# Antibody Fv variants against a Thermaceae polyketide cyclase/dehydrase

Target, polyketide cyclase/dehydrase from Thermaceae: MEYSLESTWALAAPLEAVWVALSDLERWPAWWPVVASVQPLKPGRADGSEAVYRLGGKVELRVCGVKPPESLEFHTETVLARWTLRFEEGTTLLHLSAWGCDDRERFAQAMSAGARGLARYLGVQLLEAGSWSAPNDPSIFP

Starting Fv, numbered sequentially along each chain: VH: QVQLVQSGAEVKKPGASVKVSCKAFGYTFTNHIIHWVRQAPGQGLEWVGWINPKKGETNYAQKFQGRVTMTRDTSISTAYMELSRLRSDDTAVYYCARESYMFGSLHIWGQGTMVTVSS VL: DIQMTQSPSSVSASVGDRVTIACRASESVSELLNWYQQRPGKAPQLLIYAASNLKSGVPSRFSGSGSGTDFTLTINSLQPEDFATYYCQQDYSTRYTFGGGTKLEIK

Co-folded model of the target and the binder:
Amino acid sequence: MEYSLESTWALAAPLEAVWVALSDLERWPAWWPVVASVQPLKPGRADGSEAVYRLGGKVELRVCGVKPPESLEFHTETVLARWTLRFEEGTTLLHLSAWGCDDRERFAQAMSAGARGLARYLGVQLLEAGSWSAPNDPSIFP
Amino acid sequence: QVQLVQSGAEVKKPGASVKVSCKAFGYTFTNHIIHWVRQAPGQGLEWVGWINPKKGETNYAQKFQGRVTMTRDTSISTAYMELSRLRSDDTAVYYCARESYMFGSLHIWGQGTMVTVSS
Amino acid sequence: DIQMTQSPSSVSASVGDRVTIACRASESVSELLNWYQQRPGKAPQLLIYAASNLKSGVPSRFSGSGSGTDFTLTINSLQPEDFATYYCQQDYSTRYTFGGGTKLEIK
């Protein structure tokens, strides 16, 4: 993987409300229009790690790291991804890093839809959403 | 420069099988699902199924269950669709198409392969 | 399987007209509805994905709207090159389905 695809969403929302919406993957279809369905296949540990889901009936996703309320890491057959969250002065910042994605335009559109969808779902203002590609940095990716 | 290039036209008798190929260029073949869609002369588009090239997992339209087999060869970035026990109403152009990343839309299409089934 | 019904099945219109094509799903597909254009003798081409997103390079006279079961493709200021058949298609289910198509004829 030579590049990651990156996205940052800034929401005028409490950290815990954002974390609940993000970390309960079965809620994703309720706010993320590009996610048609999330079916649990295997229960995880109490913290949600090692859970397996099927997205859209096609893609298996395994949760590999959960650090409430700040980090959710998962992989599919082709993509490794990490969400990180932080809170500053009334704003929750969500950052997604994804490795193995090779369609910059579609990634950006999916991230834009997710940011708008999550803000609408929570009833809060979307302050910013942006996406870009970056060279791989070993210090960011475990 | 992403493109899908399909094998040439085929003429078959009823009861035979046909295997159409779809070679991918300009992207990582195993990262994107390939769909097959057909179109009989003068008719609409009909979805046949998809293959996930990474694991070889498939999903077929109910109508084609038991008659269609989708496979791939990752070493040559090529997907295949085989349709057996051909009938005259299987006469159609067969397209392969690549799914968009994160969206299920069919972003890139092959040029189509005409399969004619005649007695 | 989710049934997709397009209307009208055909339409004749003049250059400069506004044309609206409807697509109805038998059950909700959320926003996961795509539109394709197919010119005679050519492979289909994606126009709009996820109900309302124009594919790069598609003229702004094309627009899509809707969610759930009812969707609309609109072509403003019809051009001679818009003579084609238009298909909707849902990707909400793992088993895709297409609408029956709408043939647009330019007078």

All structures and binding outcomes described here were predicted by computation, and none was measured.

## The VH loops and the charged residues facing them

VH H107R ranked far worse than the starting Fv, which served as the template. The histidine, in CDR-H3, had formed a hydrogen bond with target R106, and the mutant could not be placed reliably on the target. In this background, an arginine may have brought uncompensated positive charge too close to target R106.

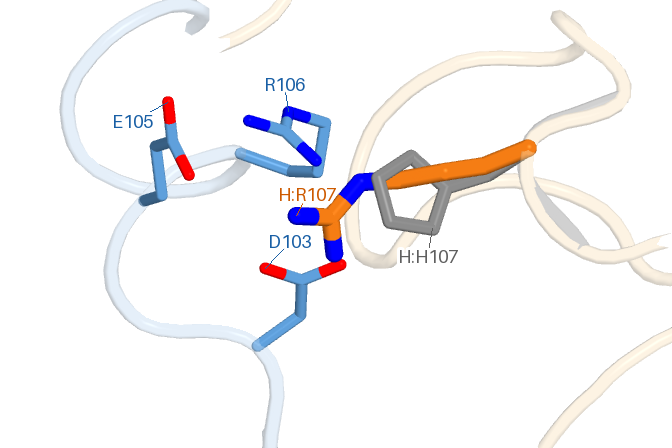
VH H107R overlaid on the template's pose near target D103, E105 and R106, with the old side chain gray, the new one orange and target residues blue. Throughout, dashed lines are the polar contacts of just the one model drawn; the description keeps to bonds found in a majority of the models.

VH K55S/H107R also ranked far below the template. Besides replacing the histidine, it removed a CDR-H2 lysine that had lain against target E77 and formed a salt bridge with it. No dependable binding mode emerged, so the serine did not rescue the arginine mutation.

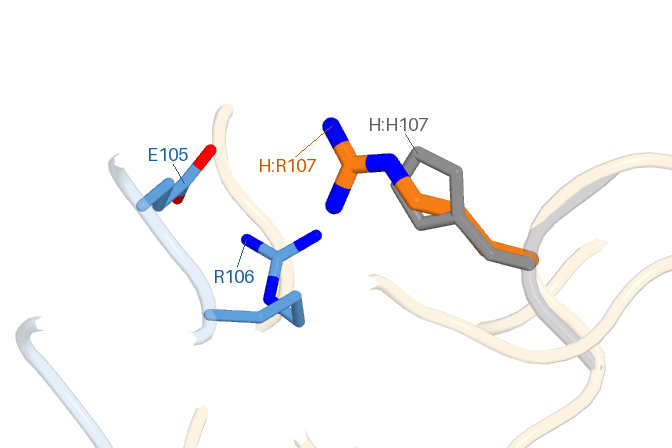
VH H107R overlaid on the template's pose beside target E105 and R106.

VH S100Q/F103M was predicted to be very harmful. In CDR-H3, VH S100 had rested against target R106, while the ring of VH F103 had contacted target V34, R106, Q109 and A110. The mutant's placement was uncertain. A longer glutamine could have crowded the site, or a flexible methionine could have filled it less well than the flat ring.

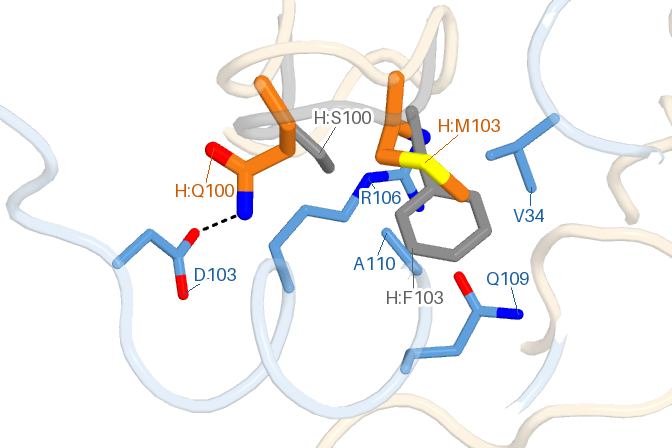
VH S100Q/F103M with target V34, D103, R106, Q109 and A110.

The design VH N52D/VL Y96T ranked much worse. VH N52 in CDR-H2 had hydrogen-bonded to target E77, and VL Y96 in CDR-L3 to target K58. Aspartate would be expected to repel the glutamate, and threonine was probably too short to reach the lysine, but the complex was poorly defined and neither effect was isolated.

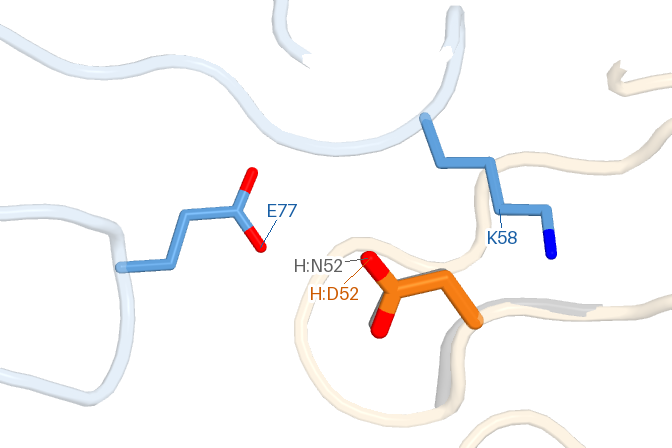
VH N52D superimposed on the template's pose near target K58 and E77.

VH T28Q/E99R was expected to hurt binding severely. VH T28 in CDR-H1 had made no consistent contact, whereas VH E99 in CDR-H3 had formed a salt bridge with target K58. Reversing that charge beside a lysine was the likelier cause, although no trustworthy structure was available to confirm it.

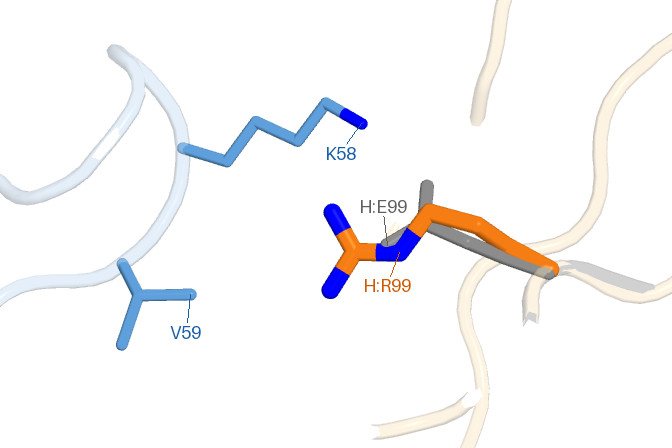
VH E99R superimposed on the template's pose near target K58 and V59.

VH N52R/VL S56R ranked far worse. It replaced the asparagine bonded to target E77 and a CDR-L2 serine that only grazed target E105, and the modelled Fv found no settled position. Both arginines were introduced near acidic residues, suggesting that opposite charge was not enough where a long side chain might fit poorly.

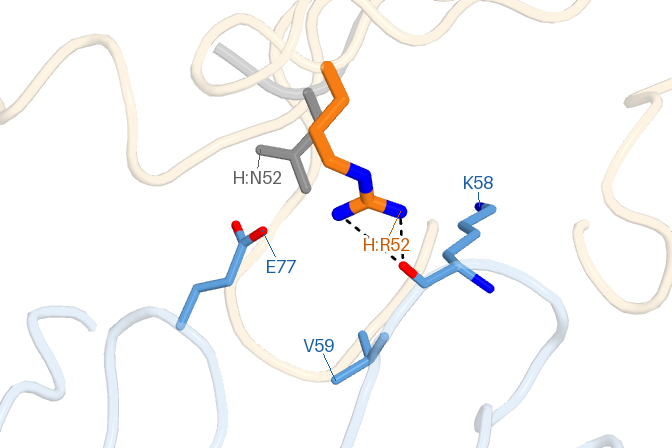
VH N52R with target K58, V59 and E77.

On its own, VH K55S was predicted to be strongly harmful. Serine had neither the reach to lie against target E77 nor the charge to pair with it, and the mutant gave no reliable complex. This single mutation pointed to the lysine as an important anchor for CDR-H2.

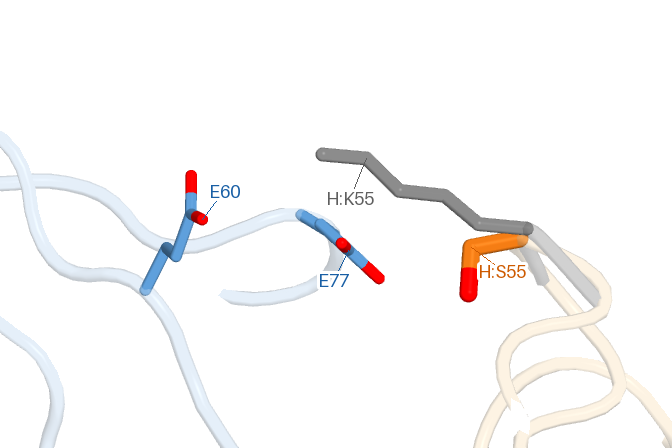
VH K55S overlaid on the template's pose beside target E60 and E77.

## The VH and VL contacts around target G100 to Q109

VH N31R/VL D91E ranked far better and became the template. In CDR-H1, the asparagine had only brushed target T78, G100 and D102; the arginine lay against target T78 and G100 and hydrogen-bonded to the latter's backbone. In CDR-L3, the aspartate had lacked a stable contact, whereas glutamate, one methylene longer, formed a salt bridge with target R106. Added reach plausibly helped at both sites, though their contributions were not separated.

Nearby, VH S100 traded its contact with target R106 for a hydrogen bond to target D103, and VL Y49 gained packing and a hydrogen bond with target E105. VH Y101 and VH M102 lost contact with target C101 and F107, respectively.

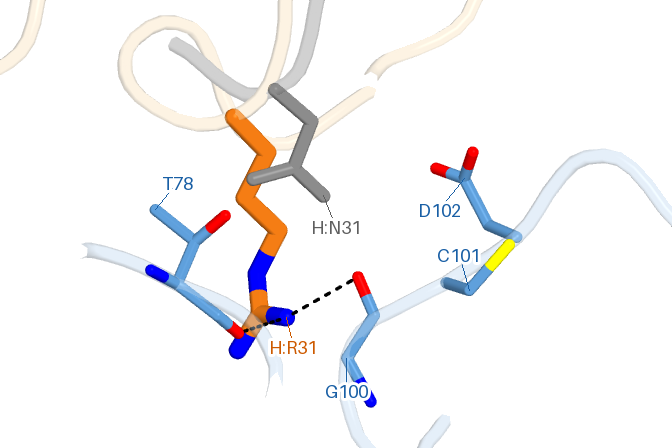
VH N31R with target T78, G100, C101 and D102.

Against this template, VL L32N/L54K was expected to hurt greatly. VL L32 in CDR-L1 had sat against target V34 and A36, while VL L54 in CDR-L2 had made only marginal contact with target E105. The new contacts could not be established, but a polar asparagine probably suited the small hydrophobic patch less well than leucine.

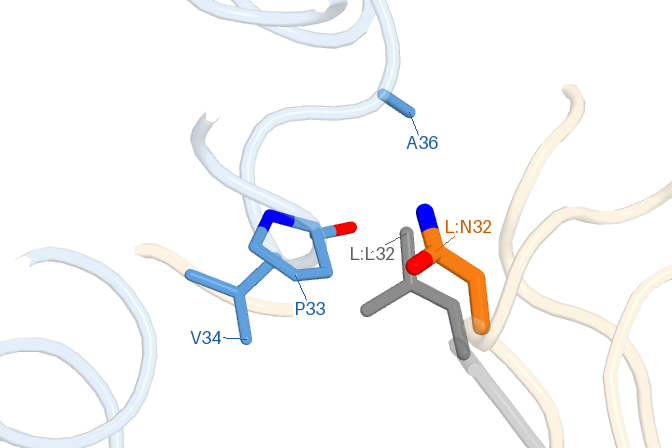
VL L32N with target P33, V34 and A36.

VH S105Y/VL K55H ranked much worse. VH S105 in CDR-H3 had hydrogen-bonded to target R106, and VL K55 in CDR-L2 had lightly touched target E105. With no reliable pose for the mutant, either crowding by the tyrosine or loss of positive charge near the glutamate remained a possible explanation.

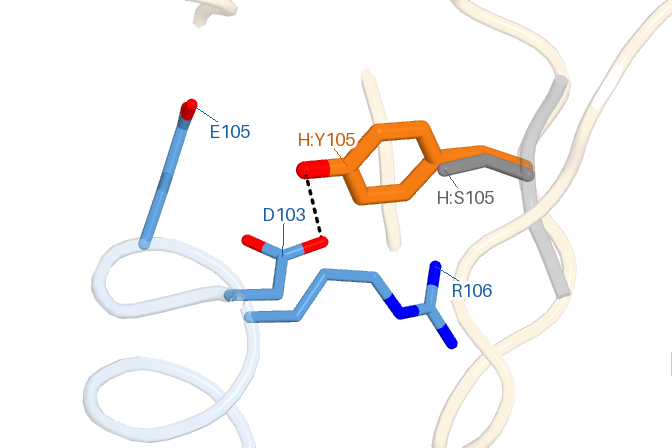
VH S105Y with target D103, E105 and R106.

The pair VL Y49E/T94Y was predicted to be highly harmful. Although a framework residue, VL Y49 had spread across target E105, R106 and Q109 and hydrogen-bonded to the first of them. VL T94 in CDR-L3 had rested on target G57. The mutant's orientation was unresolved; glutamate may have sacrificed the ring's packing and repelled target E105, while the new tyrosine may have been too bulky.

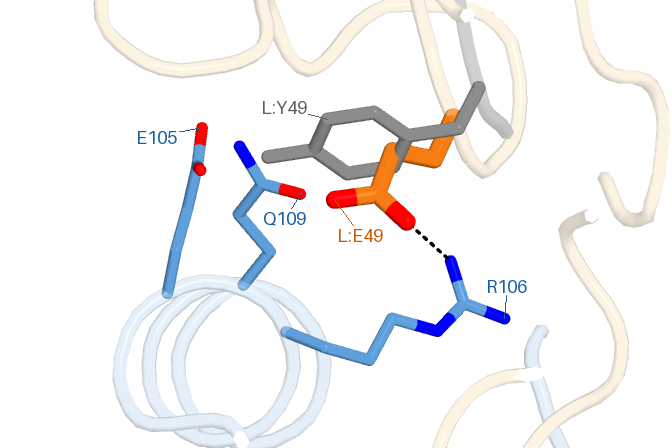
VL Y49E with target E105, R106 and Q109.

## CDR-H3 and the neighbouring loops

VH Y101D/VL A50V ranked worse. The CDR-H3 tyrosine had contacted target V59 and V79 and hydrogen-bonded to target T76 and E77. Aspartate instead bonded to the backbone of target D102 and D103, leaving its charge close to that of target D102. In CDR-L2, valine exchanged alanine's faint contact with target Q109 for an equally faint one with target V34.

VH S100 and VH M102 regained packing, but VH H32, S100 and S105 lost hydrogen bonds to the target. Lost aromatic packing and acidic repulsion offered a plausible account of the decline.

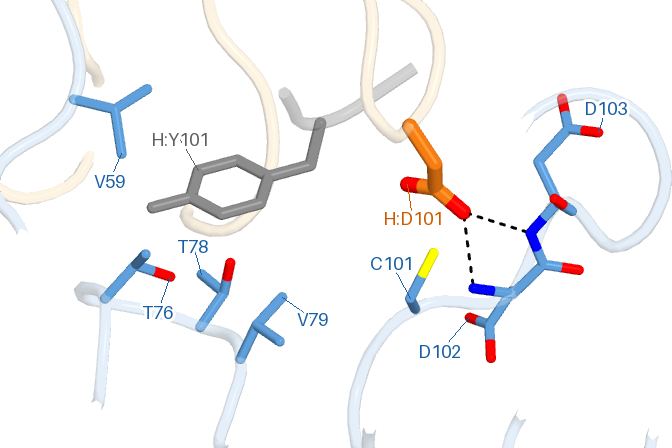
VH Y101D with target V59, T76, V79, D102 and D103.

VH S105D/VL Y96Q was predicted to be helpful, and both mutations were carried forward. Aspartate turned the serine's hydrogen bond with target R106 into a salt bridge, while glutamine kept only slight contact with target K58, the tyrosine's hydrogen-bond partner. Target D103 gained a salt bridge with VH R98 and a hydrogen bond with VH H32, losing its bond to VH S100, which again lay against target R106. Better charge pairing may have outweighed the lost bonds, but neither mutation was tested alone.

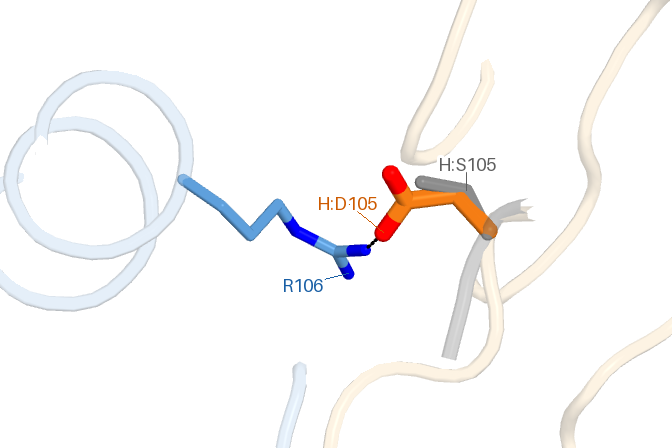
VH S105D with target R106.

VH I33V/VL E31D ranked far worse than the updated template. The CDR-H1 isoleucine had leaned on target K58, whereas valine made no persistent contact. In CDR-L1, the glutamate had lain against target P33, which aspartate scarcely reached. Each side chain was shorter by just one carbon, yet the lost packing apparently mattered more than a hydrogen bond gained between VH R31 and the backbone of target G100.

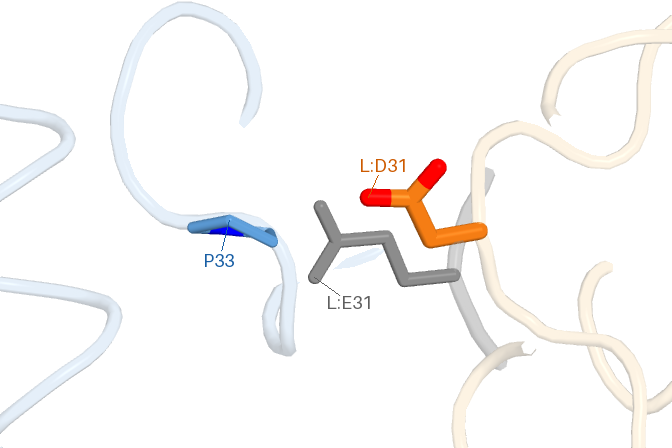
VL E31D with target P33.

VH F103L/VL E31D was expected to hurt. Leucine kept the phenylalanine's contacts with target V34 and R106 but did not extend to target A110, while this time VL D31 stayed against target P33. VH H32, R98 and S100 all lost interactions with target D103, although VH R31, S100 and Y101 gained contacts elsewhere. The aromatic ring may have seated CDR-H3 better, but a cost from the VL mutation could not be excluded.

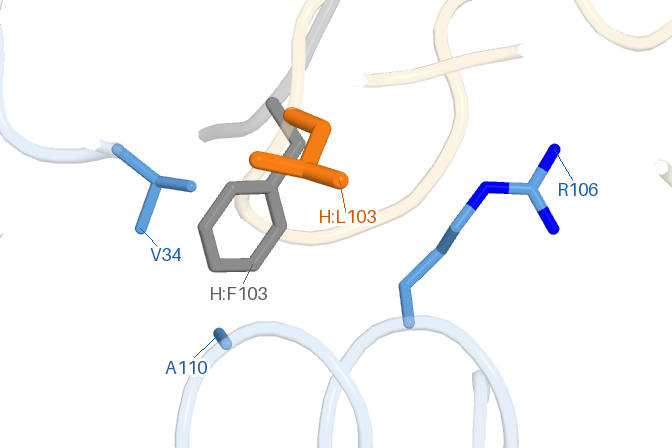
VH F103L with target V34, R106 and A110.

The single mutation VH H32F ranked worse. The CDR-H1 histidine had hydrogen-bonded to target D102 and D103, whereas phenylalanine made no lasting contact. The salt bridge from VH R98 to target D103 also disappeared, and new hydrogen bonds from VH R31 and VH S100 did not appear to compensate. This acidic loop seemed to need the ring nitrogens that phenylalanine lacked.

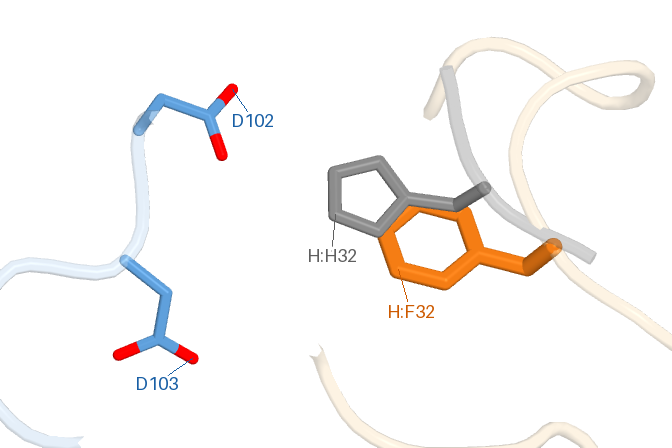
VH H32F with target D102 and D103.

VH H107R, introduced into the current template, ranked better and was retained. Here the histidine had only skimmed target D103, and the arginine formed a salt bridge with target E105. VH D105 added packing against target R106, although hydrogen bonds from VH H32 to target D103 and from VL Y49 to target E105 were lost. The same mutation had ranked far worse in the starting Fv. Plausibly, VL E91 and VH D105 now offset the charge of target R106, making another arginine nearby acceptable.

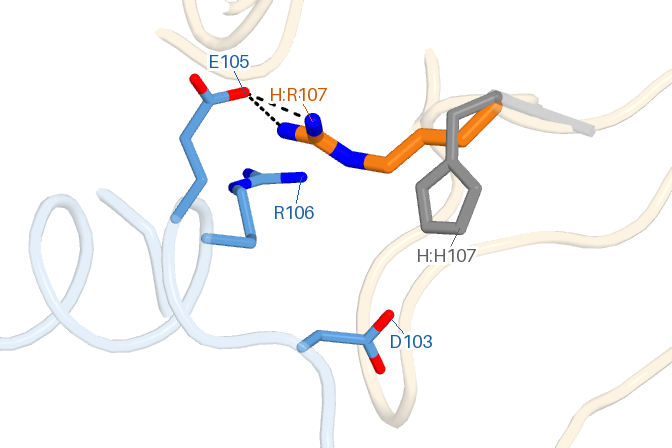
VH H107R with target D103, E105 and R106.

## The interface as a whole

The best design carried VH N31R/S105D/H107R and VL D91E/Y96Q. It ranked far better than the starting Fv, and its interface was predicted with confidence.

Final Fv: VH: QVQLVQSGAEVKKPGASVKVSCKAFGYTFTRHIIHWVRQAPGQGLEWVGWINPKKGETNYAQKFQGRVTMTRDTSISTAYMELSRLRSDDTAVYYCARESYMFGDLRIWGQGTMVTVSS VL: DIQMTQSPSSVSASVGDRVTIACRASESVSELLNWYQQRPGKAPQLLIYAASNLKSGVPSRFSGSGSGTDFTLTINSLQPEDFATYYCQQEYSTRQTFGGGTKLEIK

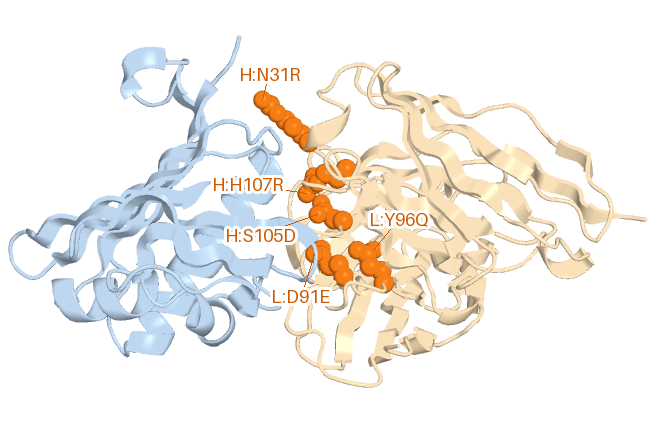
The final complex, with the target pale blue, the Fv pale orange and side chains that differ from the start as orange spheres.

The predictions favored charges matched to each part of the target: acids at VH 105 and VL 91 for target R106, glutamate at VH 99 for target K58, and lysine at VH 55 for target E60 and E77. Arginine at VH 107 was favored only in the background that already had acids around target R106. In CDR-H1, the preferred design had an arginine at VH 31 reaching target E2, T78 and G100, and a hydrogen-bonding histidine at VH 32. For packing, it kept aromatic rings at VH 101, VH 103 and VL 49, and large aliphatic side chains at VH 33 and VL 32.

The predictions disfavored designs that shortened these packing residues or made them more polar, altered VH N52, added bulk at VH 100 or VH 105, or left like charges facing each other without a compensating partner.